Stepwise mutation of a minibinder against a RelE/ParE family toxin

The starting design was an 81-residue minibinder that lay with its first helix, its second strand and nearby loops against a bacterial type II toxin-antitoxin system toxin of the RelE/ParE family.

Target sequence: MRRGVVSKSPQAQLDILDAALFIAEGDPLASDRFVDALTTTFDRLATFPLIGRARPELAPGLRSFPHRTYVIFYRPTPRGVHIVRVLHGARDLPPLLEDL

Starting binder sequence: GLEIKAKNLSEEQKEKLKEVVNEFNKEAEKEGVDAAAIPQPEGNGMIISLKPYGKNVSEEQKKLIDEFAKKLKELVEEVLQ

Folding the sequences together gives this model.
Amino acid sequence: MRRGVVSKSPQAQLDILDAALFIAEGDPLASDRFVDALTTTFDRLATFPLIGRARPELAPGLRSFPHRTYVIFYRPTPRGVHIVRVLHGARDLPPLLEDL
Amino acid sequence: GLEIKAKNLSEEQKEKLKEVVNEFNKEAEKEGVDAAAIPQPEGNGMIISLKPYGKNVSEEQKKLIDEFAKKLKELVEEVLQ
């Protein structure tokens, strides 16, 4: 079974770092498990890019997929997936995504 | 919701199911179905669930999801034969 390619925007990389650091303040091992699980979810999105909800109201081609208390925002690519943002689900999303 | 357990899959069947799920989700989105077939590996098989995106599902969407659940089941069963 071939795996799709996962790429990440610079802001998504910062989002992931921020989430990992926040979790690590409470439990460093939980932070490692979060990053591992997130990576597994990215691989699943790269294989099945249409399992996430289309979000054309937020940006063209954008899709979202929940991951624990976070939401992964991504776009399918010919080889897999491009991760655009990884945001905590309680945040006010429209302002954070306006310039995409 | 619909959950299909496909057990003891060959590598050929796994690849065919990947194609089926991706094509199913493409068609469901085209037809306005607010749900997706979400596969999950399990042992030497796969669990495929048809899940609505939201918690408040309209009666119209319930009917569409039920219709597409039947389609998904038929497509998966065809691969398993």

The site centred on a target loop running from F48 to A54. The binder's first helix covered target T47, F48 and L50 and reached M1, while its second strand met F48 and I51. Binder Y53 rested on target G52 and R53, and binder E29 and D34 formed salt bridges with target R63 and R53, respectively. None of these binders was made or tested, and all structures and binding effects are predictions. Each step was compared with the best design up to that point, termed the current lead.

The first step was A36I, at a strand alanine that packed against target I51. It was assessed as a large loss in predicted binding, and the starting design remained the lead. The variant had no reliable pose, perhaps because the space beside I51 accommodated a methyl group and little more.

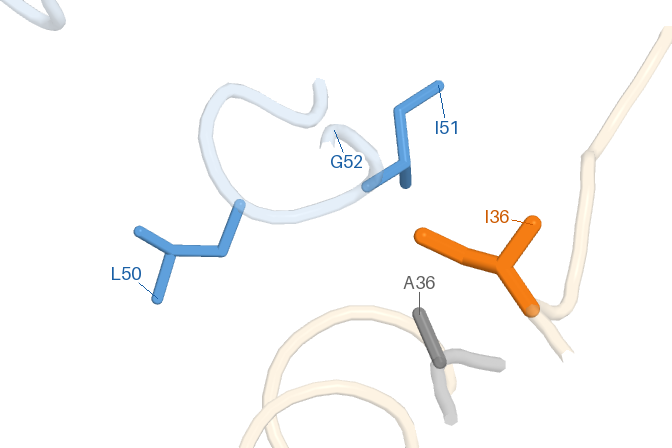
A36I is shown near target L50, I51 and G52, with the old side chain in gray, the new one in orange and target residues in blue. Throughout, dashed lines are the polar contacts of just the one model drawn; the text counts only contacts that most of the models share.

E29P replaced the helix glutamate that paired with target R63. The complex was predicted to be far looser than with the current lead, and no dependable binding mode emerged. Proline removes the charge and lacks the backbone NH that a helix needs, so either effect could have been responsible.

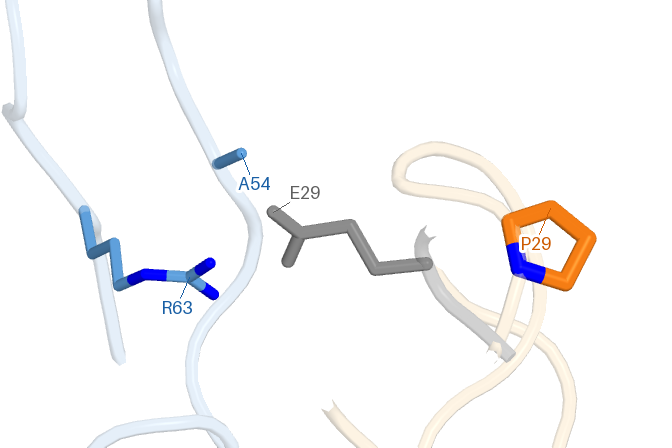
E29P is overlaid on the earlier pose beside target A54 and R63.

N22Q lengthened a helix residue that hydrogen-bonded to the backbone of target T47 and lay against F48. It was strongly unfavorable for predicted binding, leaving the binder's placement uncertain. Glutamine retains the amide, which suggested that the reach of the side chain mattered as well as its chemistry.

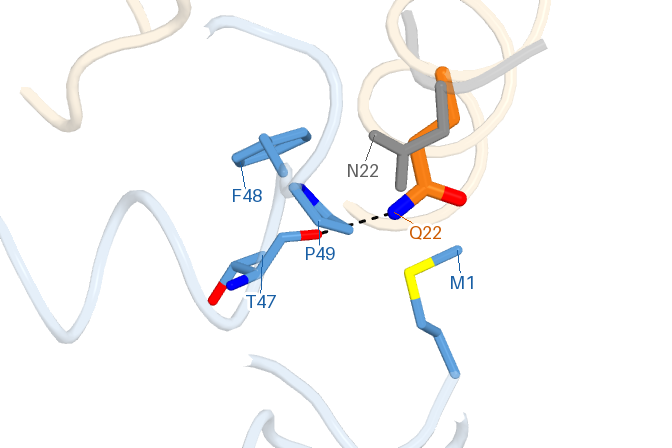
N22Q is shown with target T47, F48 and P49.

E29N/D34R/Q40N altered the partners of target R63 and R53, along with a strand residue that grazed R44. The verdict was greatly reduced predicted binding, without a credible pose. Removing both acids and placing an arginine near R53 plausibly spoiled the charge pairing, although the individual effects could not be separated.

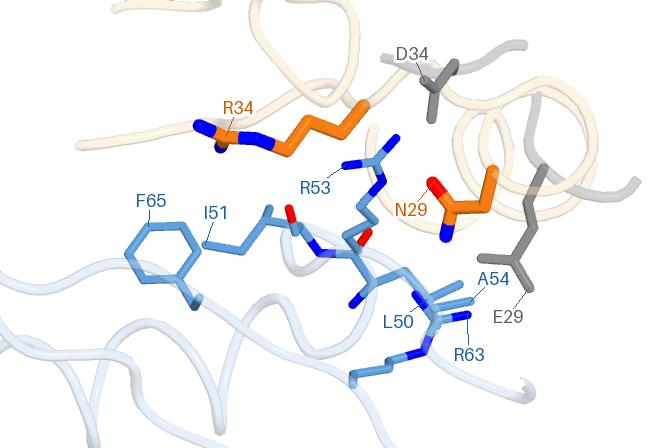
D34R and E29N are overlaid on the earlier pose near target R53 and R63.

N22M/Q40H/D66E changed the asparagine bonded to target T47, the glutamine at the fringe of R44, and a second-helix residue with no persistent target contact. Modelling indicated a large loss and could not place the binder securely. Methionine cannot reproduce the amide's hydrogen bond, but the other mutations may also have contributed.

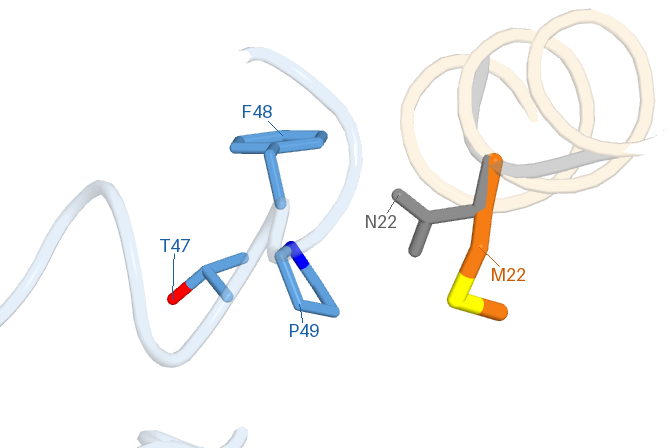
N22M is overlaid on the earlier pose beside target T47, F48 and P49.

A36M returned to the alanine against target I51. The resulting complex was expected to be much looser than the lead's, and its geometry was unresolved. A flexible, unbranched side chain thus failed as isoleucine had, pointing to size as the likely problem.

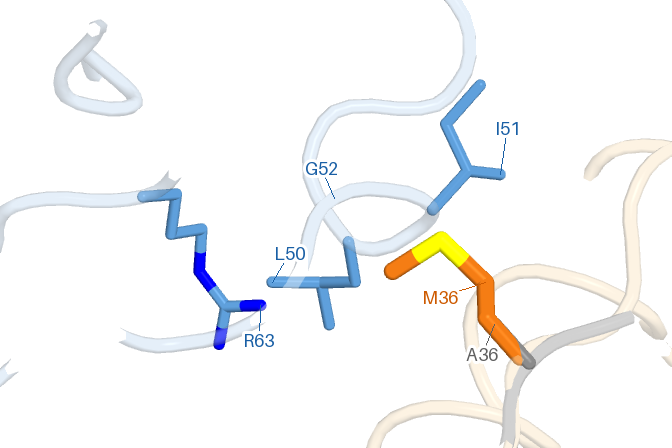
A36M is overlaid on the earlier pose near target L50, I51 and G52.

A36V made a smaller addition at the same contact with target I51. It was highly unfavorable for computed binding and gave no trustworthy pose. Although valine generally suits strands, even its extra methyl groups appeared to exceed the available room.

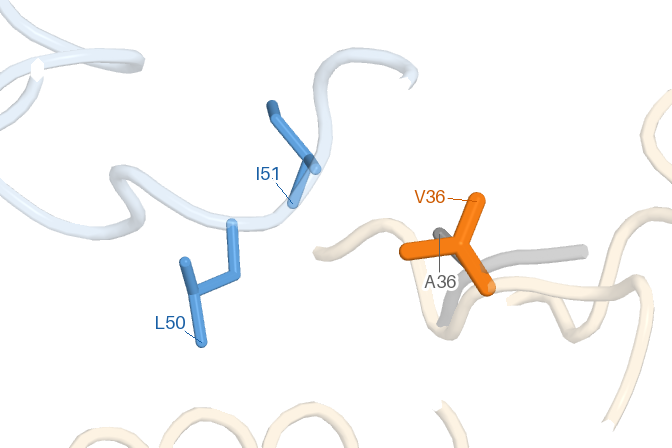
A36V is shown beside target L50 and I51.

Y53Q replaced the binder loop tyrosine that packed on target G52 and R53 and hydrogen-bonded to the G52 backbone. The modelled verdict was sharply reduced binding, with no settled pose. Glutamine can form hydrogen bonds but has no broad ring to lay over a glycine and an arginine, so the lost packing was a likely cause.

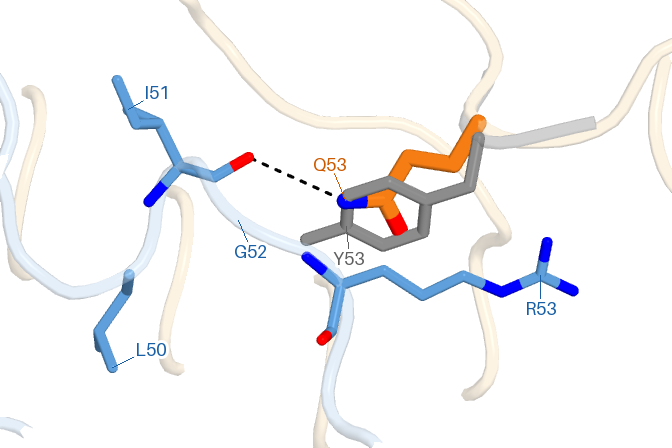
Y53Q is shown with target G52 and R53.

P39S exchanged the strand proline that sat against target F48. It registered as a large predicted loss, and the binder was not docked convincingly. Proline rings pack well on aromatic side chains and restrain the backbone, and a small polar serine probably served neither role.

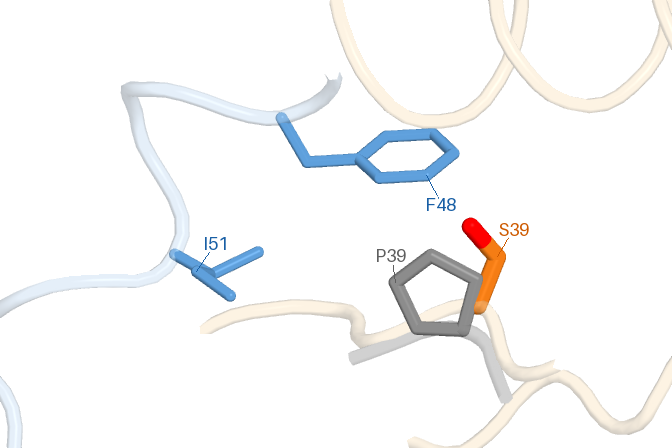
P39S is overlaid on the earlier pose near target F48 and I51.

Y53F removed only the hydroxyl from the binder tyrosine that contacted target G52 and R53. The complex was predicted to be tighter, and this variant became the current lead. The phenylalanine still packed on both residues, although the hydrogen bond to G52 was gone. Taken with Y53Q, this implied that the ring was the valuable feature; the hydroxyl's bond may not have repaid the cost of shedding water.

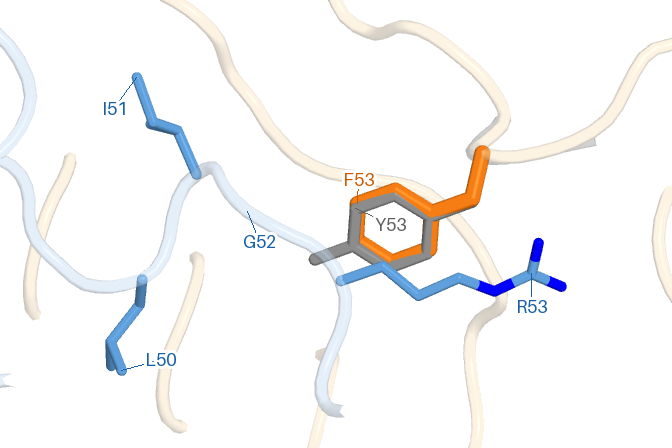
Y53F is shown with target G52 and R53.

E15D/K18P/D34E changed a glutamate that brushed target M1, a lysine that by then lay on M1, T47 and F48, and the aspartate paired with R53. The combination was very unfavorable for predicted binding and yielded no reliable pose. A proline within the contacting helix was a plausible cause, though it was not tested alone.

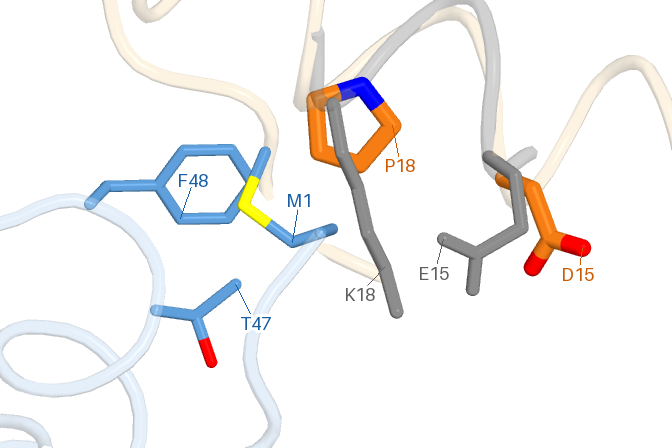
K18P and E15D are overlaid on the earlier pose near target M1, T47 and F48.

V21L/D34E/Q40R enlarged the valine against target F48, the acid paired with R53 and the glutamine that skimmed R44. The verdict was much weaker predicted binding, with the pose left in doubt. Crowding at F48, a displaced salt bridge or repulsion from R44 could each have contributed. D34E was common to this step and the preceding one, but neither isolated it.

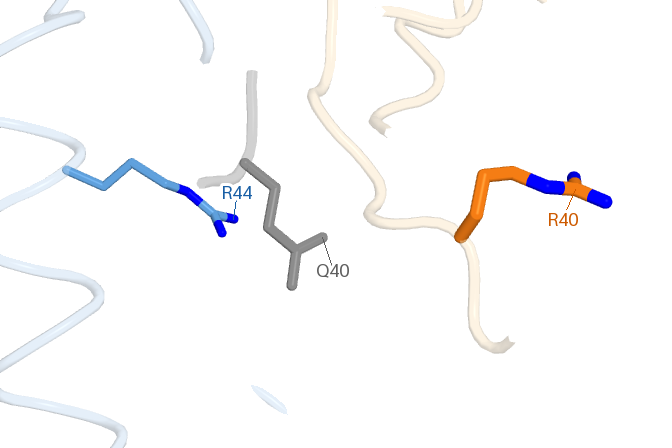
Q40R is overlaid on the earlier pose beside target R44.

A37L enlarged a strand residue that made only marginal contact with target I51. It was assessed as a loss in predicted binding, milder than the earlier ones, and was not retained. The leucine remained marginal to I51, while binder N25 gained packing on target L50. These contacts did not explain the decline.

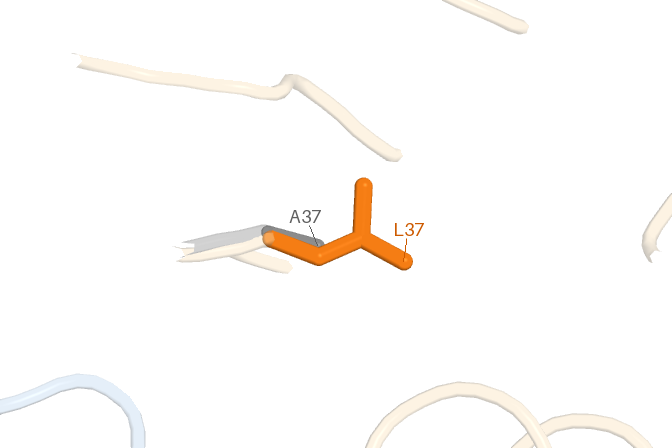
A37L is shown with no target residue close enough to be drawn.

E29R reversed the charge of the partner of target R63. The modelled complex was far looser than with the current lead and had no well-defined arrangement. Arginine suits a helix but would be expected to repel R63. Together with E29P, the result suggested that the salt bridge itself was important.

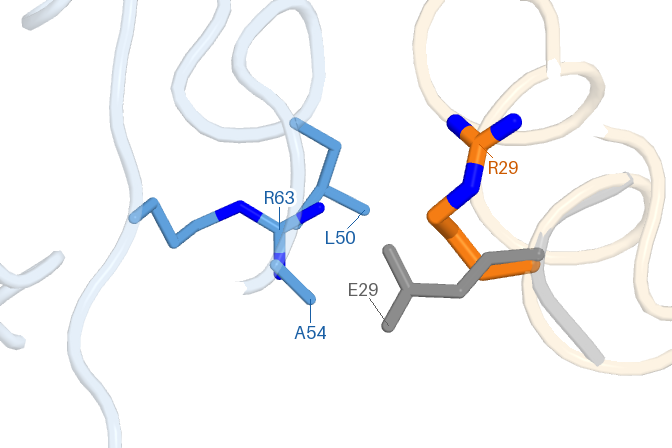
E29R is overlaid on the earlier pose near target L50, A54 and R63.

P39E put an acid in place of the proline on target F48. It was strongly unfavorable for expected binding, and no convincing pose was found. As with serine, a polar side chain was probably a poor substitute for a rigid, nonpolar ring at this hydrophobic patch.

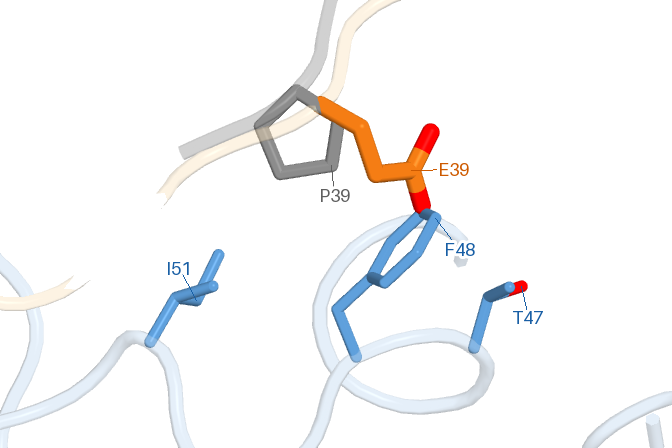
P39E is overlaid on the earlier pose near target T47, F48 and I51.

K18Q replaced the helix lysine that packed against target M1, T47 and F48. The verdict was improved predicted binding, and the mutation joined Y53F in the lead. The glutamine kept the packing on T47 and F48 and added hydrogen bonds to the backbones of R2 and T47, while binder K14 gained contact with M1. A neutral amide, able both to donate and to accept hydrogen bonds, probably suited this exposed backbone better than a positive charge near R2.

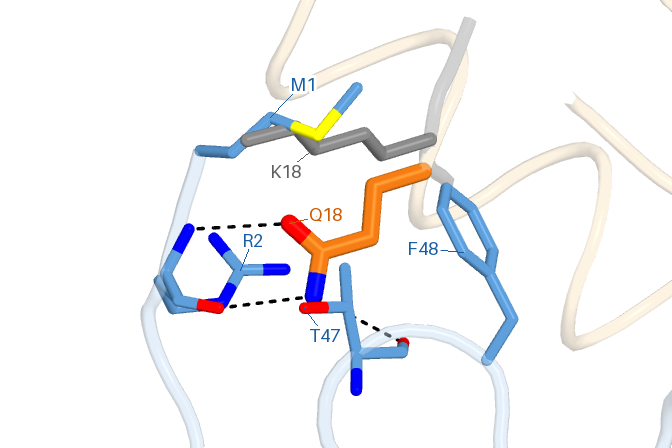
K18Q is shown with target M1, R2, T47 and F48.

K14L/P41V/E77D changed the lysine on target M1 and two residues without lasting target contacts, one in the second strand and one in the second helix. The set was a predicted gain, and all three mutations entered the lead. V41 now packed on target M1 and F48, whereas L14 only grazed M1 and D77 still made no steady contact. The added hydrophobic packing was a plausible explanation, but credit could not be assigned to any one mutation.

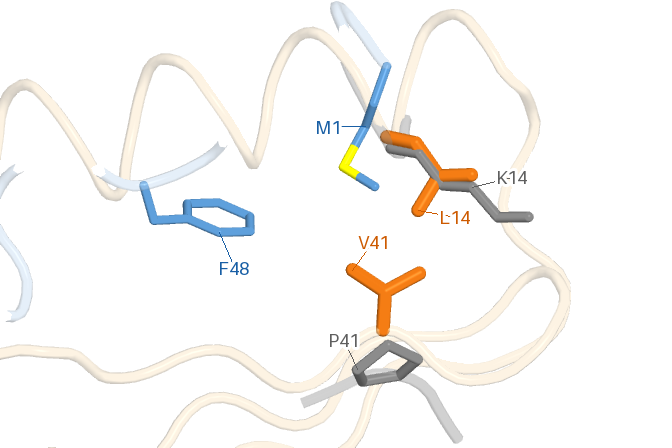
P41V and K14L are shown with target M1 and F48.

E29R/D34Q/I38F altered the acids paired with target R63 and R53 and the strand isoleucine against I51. The complex was predicted to be much looser, with no dependable pose, and the lead was unchanged. E29R alone had already caused a large loss, so little could be inferred about the other two mutations.

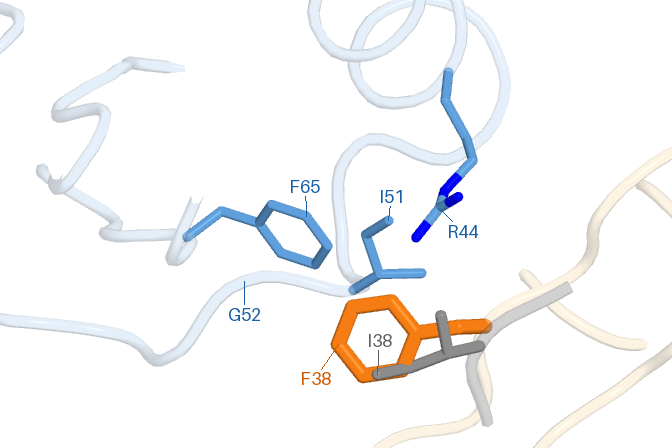
I38F is overlaid on the earlier pose near target I51, G52 and F65.

The best design overall carried K14L/K18Q/P41V/Y53F/E77D and was predicted to bind far better than the starting design.

Final binder sequence: GLEIKAKNLSEEQLEKLQEVVNEFNKEAEKEGVDAAAIPQVEGNGMIISLKPFGKNVSEEQKKLIDEFAKKLKELVDEVLQ

Its confidently modelled interface preserved the original core and engaged the target's N terminus more fully. Binder E11 hydrogen-bonded to the backbone of M1, E15 packed on that residue, and E19 formed a salt bridge with R2.

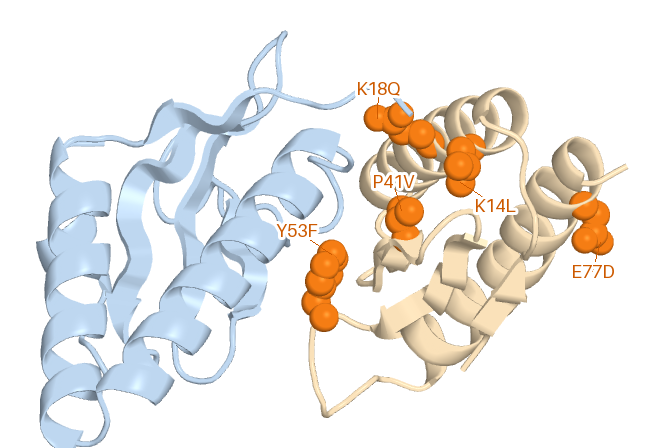
The final complex is shown with the target in pale blue, the binder in pale orange and the side chains that differ from the start as orange spheres.

For this target, the predictions favored a close nonpolar fit, with binder V21, P39 and V41 around target F48, and binder A36 and I38 against I51. They favored amides matched in length to the target backbone, Q18 for R2 and T47 and N22 for T47, and a phenylalanine at binder position 53 over G52 and R53. Acids at binder positions 29 and 34 complemented target R63 and R53, with firmer evidence for E29. The changes to avoid, on these predictions, were added bulk at binder positions 36 and 37, longer side chains at 22, polar replacements for P39 or the ring at 53, proline within the contacting helix, and positive charge facing the target's arginines.